The target is a DUF4252 domain-containing protein from Flavobacterium, and the binder is a 63-residue miniprotein.

Target sequence: MKNIIALSLALFLVSCGVKTPYAAFKKENKEQVAVSFGASRFLVKTIVGKKEFESLNSQVSGIKKFHILVSKPNPELLKENFKVFLKENDFEEIFQVNNVKDKVRIYSFEKGEDLKELLIEIENDSEIVLLKVQGDLKINDLGSLTAFNDLK

Starting binder: SGQNEILDQIVKLAREAVSLIKKLSDDDDDDDDDDDDADDETAAAAIELMVSLIQLIIQLINS

Backbone model:
């Protein structure tokens, strides 16, 4: 009896739990996803430590959750579906750099004037990696982040 | 010192993250409740790589 009620609540939460379009995108493309992994702000801060986390926070503040997705090799369908996902969800490309083999593209999702998500696409000749940060984001210190170099 | 050097570092770290995260998923079908210490160390290393990648990407934007 208790298990039936808990199961029913879990089913409702799963149905409403596909609340973010990114979660739906991952689920639809799971056959071409090798690994996905998420971490809360708290877990990340605990693991990298206060000093390294504050260095990150000085560059991009307000991150609440981190996520990484790694594709299987040659993920043609996932790439096409990602383009559709970006268009359908009003992500805007804000940065792109390429060389012969590699590409980095960065997309932002804003709600009004508030930056809510950054999606970073890292593509090499066989795989893509999607990094996502979400929260109430602000990109600080427009460049020349020599303080970051001091950490290395 | 150019954008290409930063881009090369980003791709190198992404490949390292791929390798590390694959270790996290070597038993995908029954790892939903993985609280083992070995998985925690691998997850910690993956999180450190994610943070390093994000910082390099911000550096790339600003270069």
């Amino acid at each position: 009896m208790k298990n039936i009620i808990a199961l029913s609540l879990a089913l409702f939460l799963v149905s409403c739990g596909v609340k973010t379009p990114y979660a739906a995108f991952k689920k639809e493309n799971k056959e071409q996803v090798a690994v996905s992994f998420g971490a809360s702000r708290f877990l990340v801060k605990t693991i990298v430590g206060k000093k390294e986390f504050e260095s990150l926070n000085s560059q991009v503040s307000g991150i609440k959750k981190f996520h990484i997705l790694v594709s299987k090799p040659n993920p043609e369908l996932l790439k096409e579906n990602f383009k559709v996902f970006l268009k359908e969800n009003d992500f805007e490309e804000i940065f792109q750099v390429n060389n012969v083999k590699d590409k980095v593209r960065i997309y932002s999702f804003e709600k009004g004037e508030d930056l809510k998500e950054l999606l970073i696409e890292i593509e090499n000749d066989s795989e893509i990696v999607l990094l996502k940060v979400q929260g109430d984001l602000k990109i600080n210190d427009l460049g020349s982040l020599t303080a970051f170099n001091d950490l290395k | 010192s150019g954008q290409n050097e930063i881009l090369d570092q980003i791709v190198k770290l992404a490949r390292e993250a791929v390798s590390l995260i694959k270790k996290l998923s070597d038993d995908d079908d029954d790892d939903d409740d993985d609280d083992d210490d070995a998985d925690d160390e691998t997850a910690a290393a993956a999180i450190e790589l994610m943070v390093s990648l994000i910082q390099l990407i911000i550096q790339l934007i600003n270069s």

Every structure and binding outcome below was computed by a model, not measured at the bench.

## L7K/Q55E

L7, on the binder's first helix, packed against target residues N98, N99, D102 and V104. Q55, on the second helix, packed on L56. This mutant put a positive charge at the first site and a negative one at the second. With L7K/Q55E, predicted binding weakened, and the incumbent stayed. K7 touched only V97, while E55 still reached L56 but now sat near the target's E52. The like charges there, along with the lost greasy contact at position 7, probably hurt.

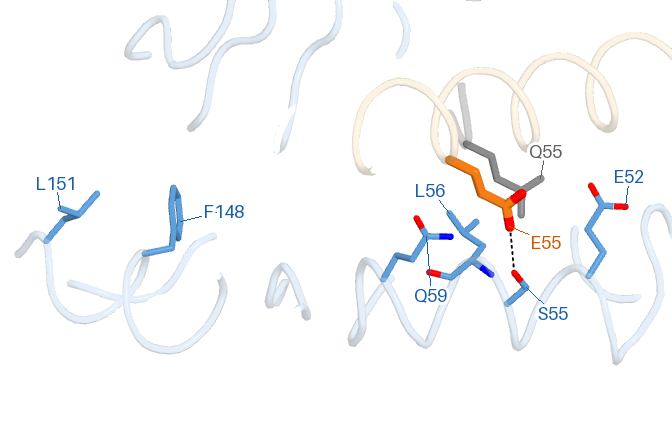
Close-up of Q55E beside target residues E52, S55, L56 and Q59, with the old side chain in gray, the new one in orange and the target in blue. Throughout, dashed lines are the polar contacts of just the one model drawn; only those that persist from model to model count as bonds in the text.

## D8L/A14I/I21K/Q55K

Three of these substitutions fell on helix 1: D8 sat near the like-charged D102, A14 packed on I122, and I21 packed on V35 and I68. The fourth returned to Q55 and its contact with L56. After D8L/A14I/I21K/Q55K, the binder was predicted to bind about as before, so the incumbent stayed. K55 formed a salt bridge with E52, and I14 added V129, but L8 and K21 had no steady target contact. Gains and losses may have cancelled out.

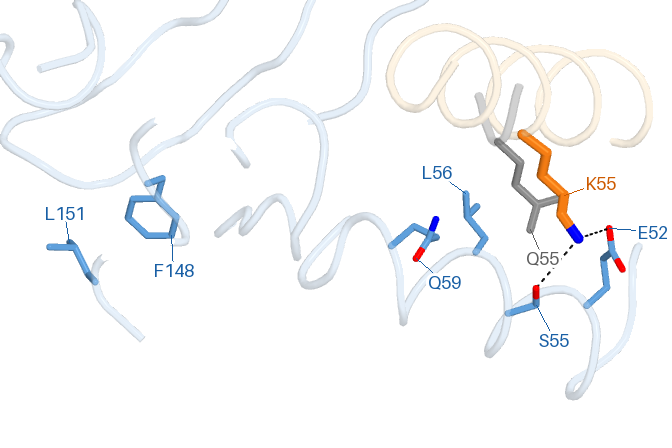
Close-up of Q55K beside target residues E52, S55, L56 and Q59.

## I47V/E48V/Q55L/Q59F

All four substitutions sat on helix 2. The binder's I47 was buried among target residues F37, A39, L43, V44 and I47. E48 only grazed I47 and V48, Q55 packed on L56, and Q59 had no steady contact. I47V/E48V/Q55L/Q59F was predicted to weaken binding severely, and the incumbent stayed. The model could no longer place the binder with confidence, so there are no contacts to explain the loss. Nor can it be assigned to any one substitution.

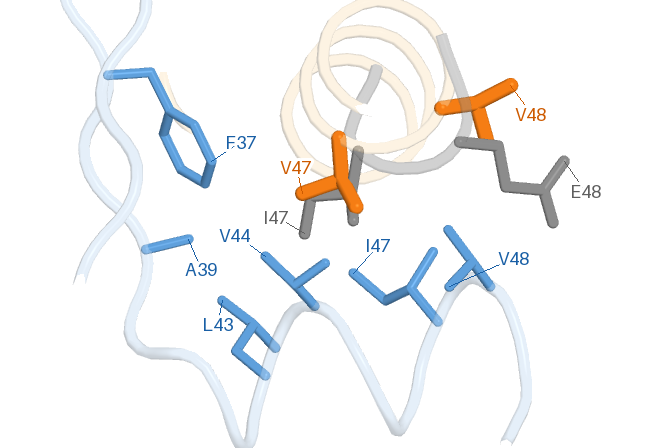
Close-up of I47V and E48V beside target residues F37, L43, V44, I47 and V48.

## A44G/L56D

A44, on helix 2, packed on the target's I47, while L56 on the same helix had no steady target contact. Following A44G/L56D, the binder was predicted to hold the target less tightly, and the incumbent stayed. G44 made only slight contact with I47, and neighboring A43 lost F37. D56 still touched nothing steadily. Losing the methyl group at position 44 probably contributed, though an effect of L56D within the binder can't be excluded.

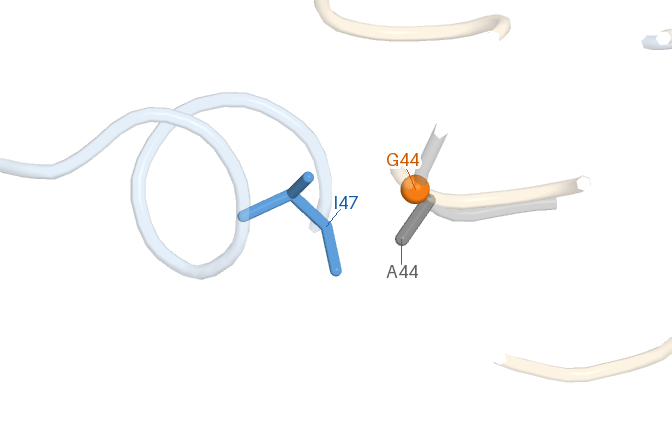
Close-up of A44G beside target residue I47.

## L7Y/I21Q

This mutant replaced L7, with its contacts to N98, N99, D102 and V104, and I21, which packed on V35 and I68. Assessed in the model, L7Y/I21Q underperformed the incumbent, which stayed. Y7 actually touched more of the target, with hydrogen bonds to the backbone of D102 and K103. Q21, however, packed only on A34. Swapping a greasy side chain for a polar one at position 21 may have outweighed the gains at position 7, although lysine there had been tolerated as part of a group.

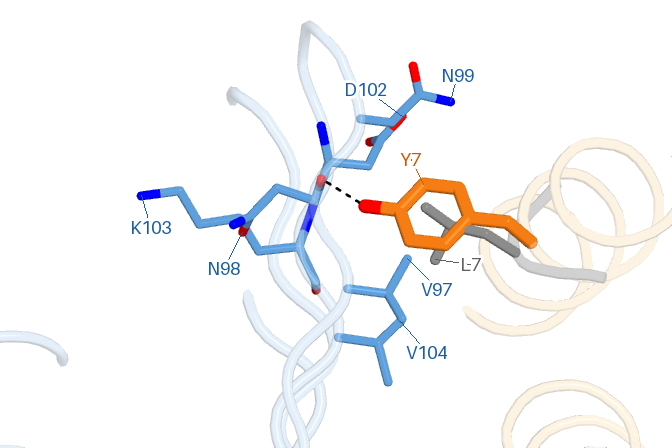
Close-up of L7Y beside target residues V97, N99, D102, K103 and V104.

## L7A/V18F

Here L7 shrank while V18, further along helix 1 and packed on V70, grew. A quick computed pass on L7A/V18F suggested it hurt binding, and the incumbent stayed. A7 touched only V97, and F18 traded V70 for V129. The small alanine probably left the position 7 site underfilled, but the two substitutions were not tested apart.

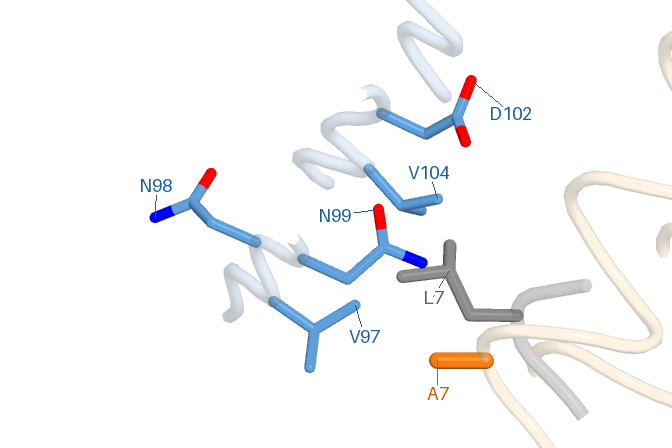
Close-up of L7A beside target residues V97, N98, N99, D102 and V104.

## L7F/D34L

This mutant placed an aromatic ring at position 7, in place of the leucine touching N98, N99, D102 and V104. It also replaced D34, a loop residue with no steady target contact. With L7F/D34L, predicted binding improved, and both substitutions were carried into the new incumbent. F7 kept all of leucine's contacts and added V97 and K103, while L34 still touched nothing steadily. The larger nonpolar surface at position 7 is a plausible reason.

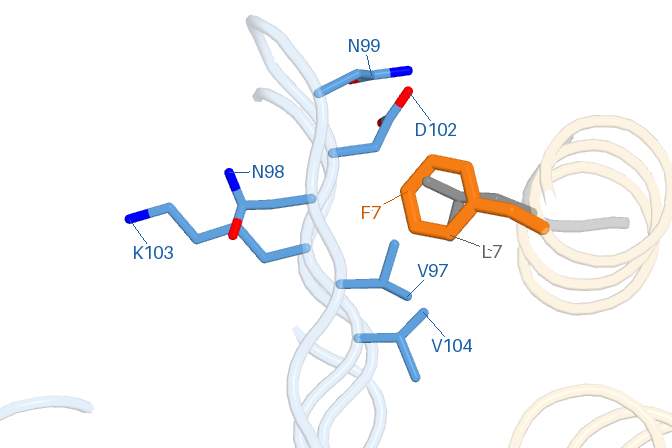
Close-up of L7F beside target residues V97, N98, N99, D102, K103 and V104.

## A14V/K22Y

A14 packed on I122, and K22, also on helix 1, held a salt bridge with the target's E127. After A14V/K22Y, the binder was predicted to bind more loosely, and the incumbent stayed. V14 gained V129. Y22 packed on A34 and hydrogen-bonded to the backbone of S71, but tyrosine can't replace lysine's positive charge, so the lost salt bridge may explain the drop.

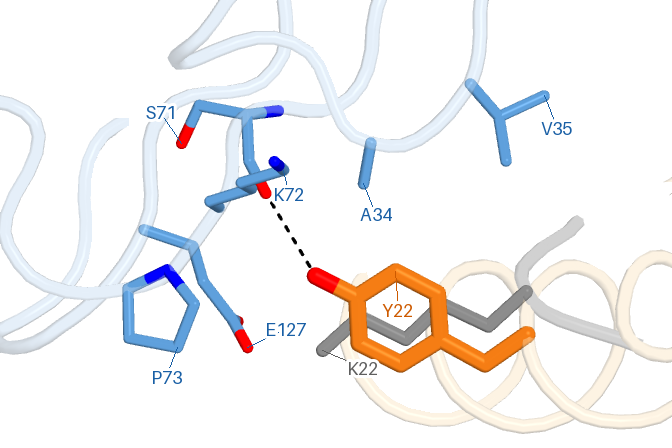
Close-up of K22Y beside target residues A34, S71 and E127.

## V18M/V51F

V18 packed on V70 from helix 1, while V51 packed on V48, E52 and L56 from helix 2. V18M/V51F was predicted to weaken binding, and the incumbent stayed. Both new side chains gained contacts: M18 added E127, and F51 added V44 and F53. Elsewhere, F7 lost N98 and K22 lost its salt bridge with E127. Perhaps the bulkier side chains disturbed their surroundings, but the contacts don't settle it.

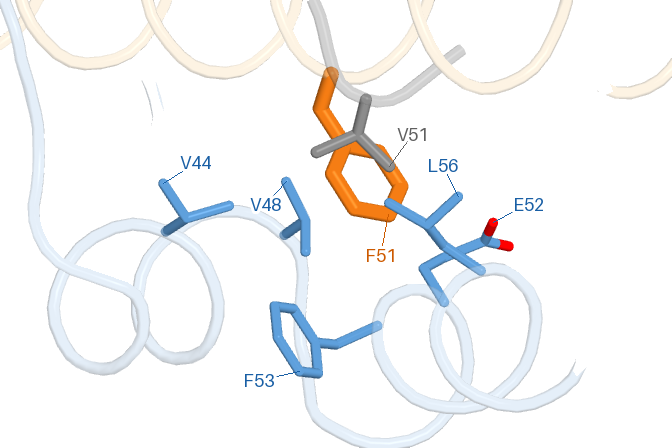
Close-up of V51F beside target residues V44, V48, E52, F53 and L56.

## F7Y/I58E

F7 spanned V97, N98, N99, D102, K103 and V104, while I58 on helix 2 packed on Q59, V60 and I139. Following F7Y/I58E, the binder was predicted to hold the target far less tightly, and the incumbent stayed. No trustworthy placement remained from which to read contacts. Putting a charged glutamate where isoleucine had met V60 and I139 is a likely contributor, though the tyrosine may have added to the loss.

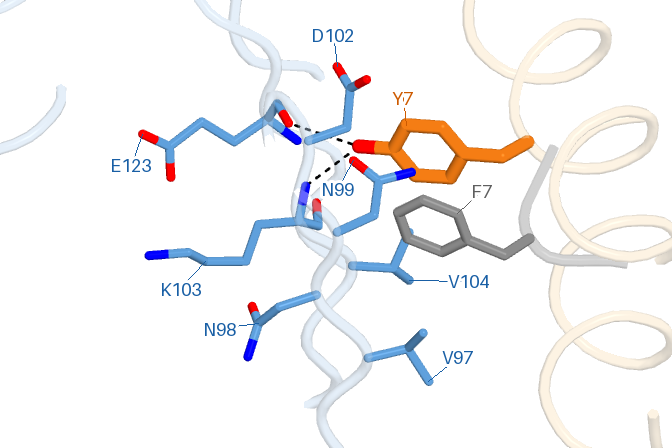
Close-up of F7Y beside target residues V97, N98, N99, D102, K103 and V104.

## V11I/V18I

Both substitutions lengthened a helix 1 valine by one carbon. V11 packed on D102 and V18 on V70. Assessed in the model, V11I/V18I performed like the incumbent, which stayed. I11 still met D102, while I18 kept V70 and added E127 and V129. The change in size was small and the greasy character was preserved, which fits the flat result.

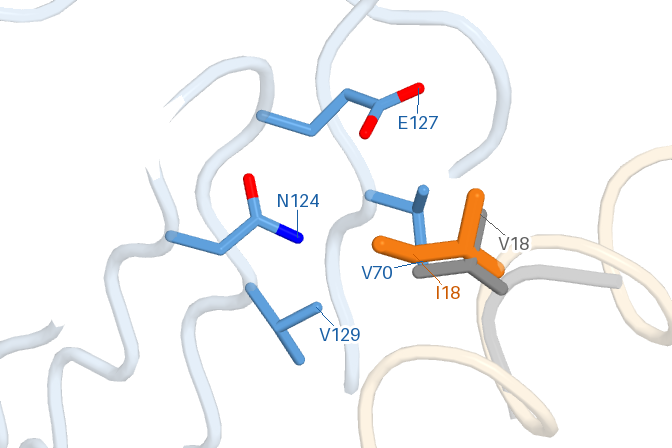
Close-up of V18I beside target residues V70, E127 and V129.

## V11M/D32V

V11 packed on D102, and D32, in the loop between the helices, had no steady target contact. A quick computed pass on V11M/D32V suggested it helped binding, and both substitutions joined the new incumbent. The pose shifted. M11 now packed on E127 and V129, while V32 packed on F37 and formed backbone hydrogen bonds with S36 and G38. Trading a charge for a nonpolar side chain beside F37 may have helped, but the two effects can't be separated.

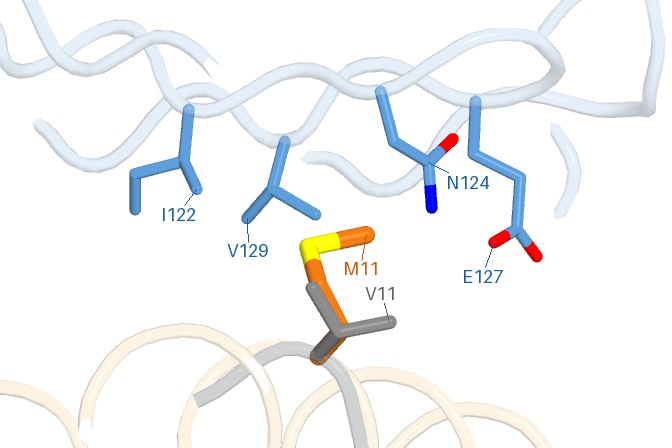
Close-up of V11M beside target residues I122, N124, E127 and V129, with the old binder laid onto the new pose.

## M11Y/D35Y

M11 packed on E127 and V129. D35, in the loop, hydrogen-bonded to S40 and packed on S40 and L43. With M11Y/D35Y, predicted binding weakened, and the incumbent stayed. Y11 packed on D102, I122 and N124, with hydrogen bonds to D102 and the backbone of E123. Y35 moved to F37 and G38, giving up the polar link to S40. That loss may matter, but the many new contacts leave the result partly unexplained.

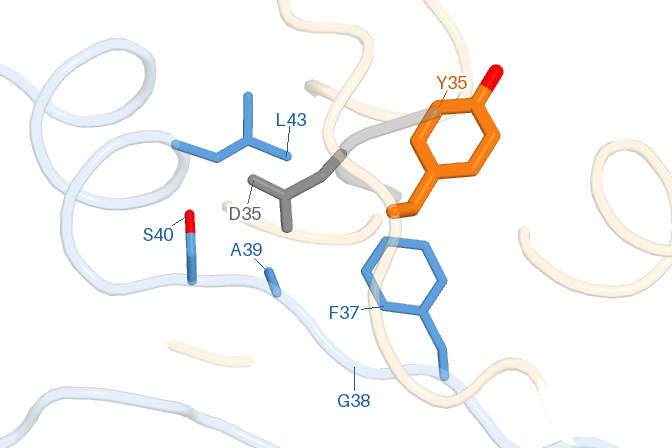
Close-up of D35Y beside target residues F37, G38, S40 and L43.

## I21L/S25K/D30P/I57A

I21 packed on V35 and F37, and I57, on helix 2, packed on I120 and I122. In the loop, S25 had no steady contact and D30 only brushed K30 and S36. I21L/S25K/D30P/I57A was predicted to strengthen binding, and all four substitutions were carried forward. L21 added I68 and V70, P30 packed on K30 and V33, and A57 kept only I120. The pose shifted again. Better greasy packing at position 21 may have contributed, but nothing isolates it.

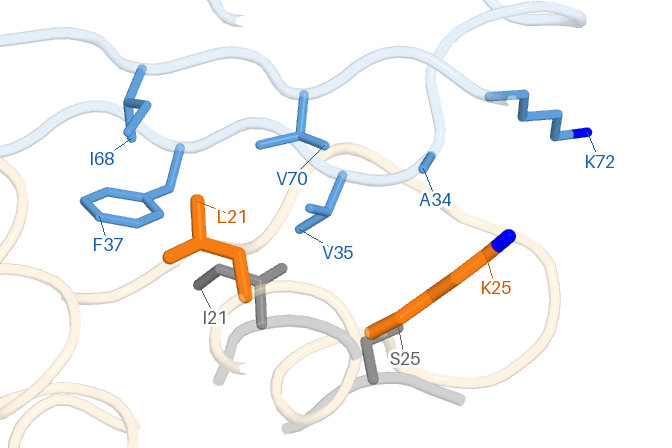
Close-up of I21L and S25K beside target residues A34, V35, F37, I68 and V70, with the old binder laid onto the new pose.

## F7H/A44L

F7 still lay across V97, N98, N99, D102, K103 and V104, and A44 packed on I47. After F7H/A44L, the binder was predicted to bind more loosely, and the incumbent stayed. H7 hydrogen-bonded to the backbone of D102 but lost N98 and K103. L44 touched only I47, as alanine had. Histidine's smaller, more polar ring probably suits this site less well, though A44L may share the blame.

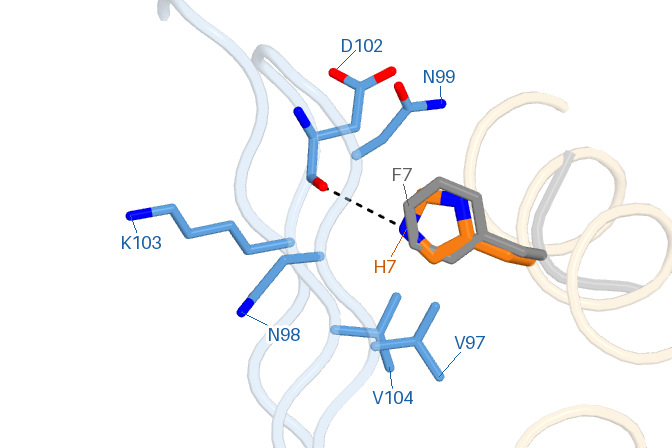
Close-up of F7H beside target residues V97, N98, N99, D102, K103 and V104.

## I54L/Q59S

On helix 2, I54 packed on F66 and V133, while the binder's Q59 barely met the target's own Q59. Following I54L/Q59S, the binder was predicted to hold the target as tightly as the incumbent, which stayed. L54 added L56 and L131, and S59 hydrogen-bonded to the target's Q59. Leucine and isoleucine are similar in size and greasiness, so a small effect is unsurprising.

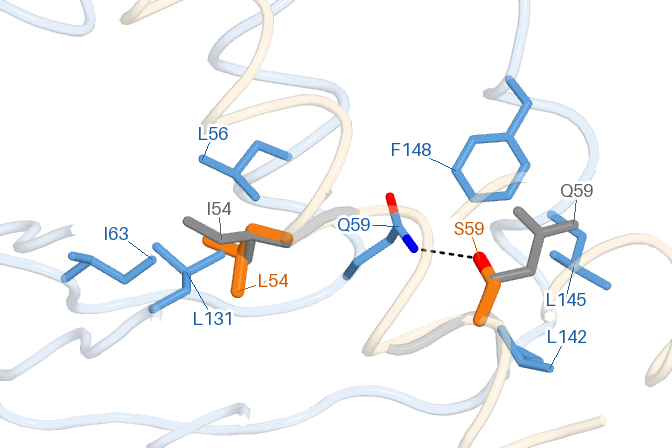
Close-up of I54L and Q59S beside target residues L56, Q59 and L131.

## D31E/D39P

Both substitutions lay in the loop. D31 hydrogen-bonded to S36, and D39 had no steady target contact. Assessed in the model, D31E/D39P outperformed the incumbent, and both substitutions were carried forward. E31 kept S36 and gained a salt bridge with the target's K26, while P39 packed on L43 and I47. The new pairing of opposite charges is a plausible reason, although P39's nonpolar contacts could matter as much.

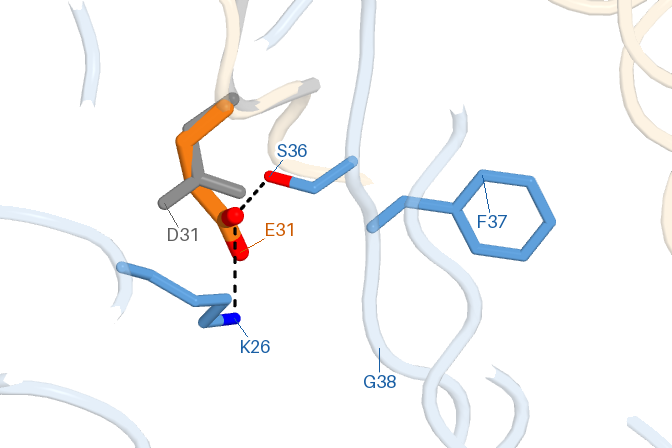
Close-up of D31E beside target residues K26 and S36.

## I54L/I61L

I54 packed on F66 and V133, and I61, near the end of helix 2, packed on F95 and I106. A quick computed pass on I54L/I61L suggested it was binding-neutral, and the incumbent stayed. L54 again added L56 and L131, while L61 added I94 and I139. Exchanging one greasy side chain for another of equal size probably changed little overall, despite the extra contacts.

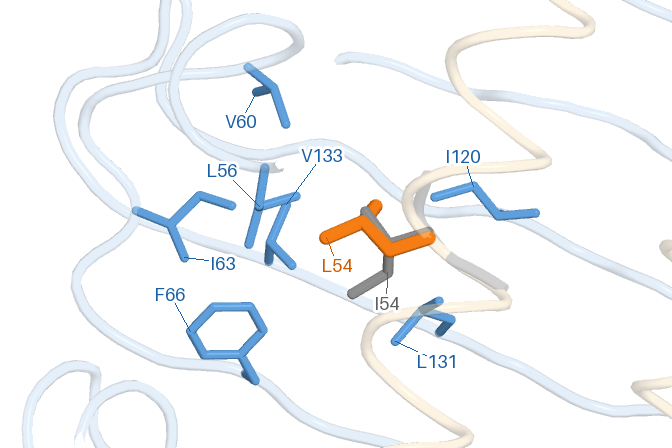
Close-up of I54L beside target residues L56, F66, L131 and V133.

## A14S/E48R

A14 packed on I122, and E48 only grazed I47 and V48. With A14S/E48R, predicted binding held steady, and the incumbent stayed. S14 still packed on I122, while R48 packed on I47 and hydrogen-bonded to its backbone. Serine is nearly as small as alanine, and position 48 made little contact to begin with, which may be why neither change registered.

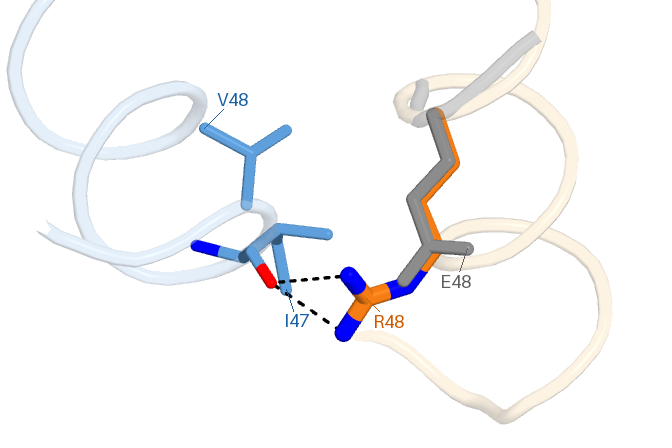
Close-up of E48R beside target residues I47 and V48.

## The final design

The best design overall was the D31E/D39P mutant, which also carried L7F, D34L, V11M, D32V, I21L, S25K, D30P and I57A. Its predicted binding was far stronger than the starting binder's.

Final binder: SGQNEIFDQIMKLAREAVSLLKKLKDDDDPEVDLDDDAPDETAAAAIELMVSLIQLAIQLINS

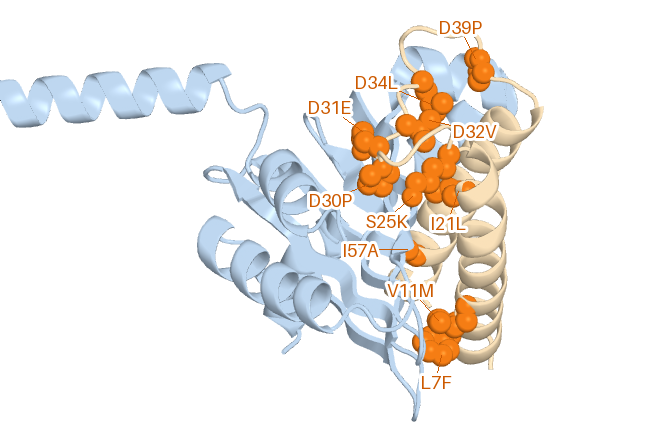
The whole final complex, with the target in pale blue, the binder in pale orange and the side chains that differ from the start as orange spheres.

## What this target wants from a binder

The predictions favor two largely greasy helices joined by a loop that also makes contact. On helix 1, position 7 lies against V97, N99, D102 and V104, and phenylalanine is the best-supported choice: mutants with lysine, alanine, tyrosine or histidine there all fared worse, though always alongside another substitution. Position 11 accepted isoleucine and came out ahead with methionine, while position 21 did best with leucine, each as part of a group. At position 18, valine or isoleucine looks safer than phenylalanine or methionine. K22 is worth keeping for its chance to pair with E127.

On helix 2, I47, M50, I54, I58 and I61 supply nonpolar contacts. Leucine was tolerated at 54 and 61, but a charge at 58 looks risky. Alanine seems to suit position 44, since mutants with glycine or leucine there both lost ground. At position 55, glutamine is a sound default and lysine was tolerated, while glutamate would sit near the like-charged E52.

In the loop, the predictions favor E31 for pairing with K26, V32 beside S36, and prolines at 30 and 39, though these gains all came in groups. The broader lesson is to match charge and greasiness to the neighboring target residues, and not to assume that a mutant with more contacts will be predicted to bind more tightly.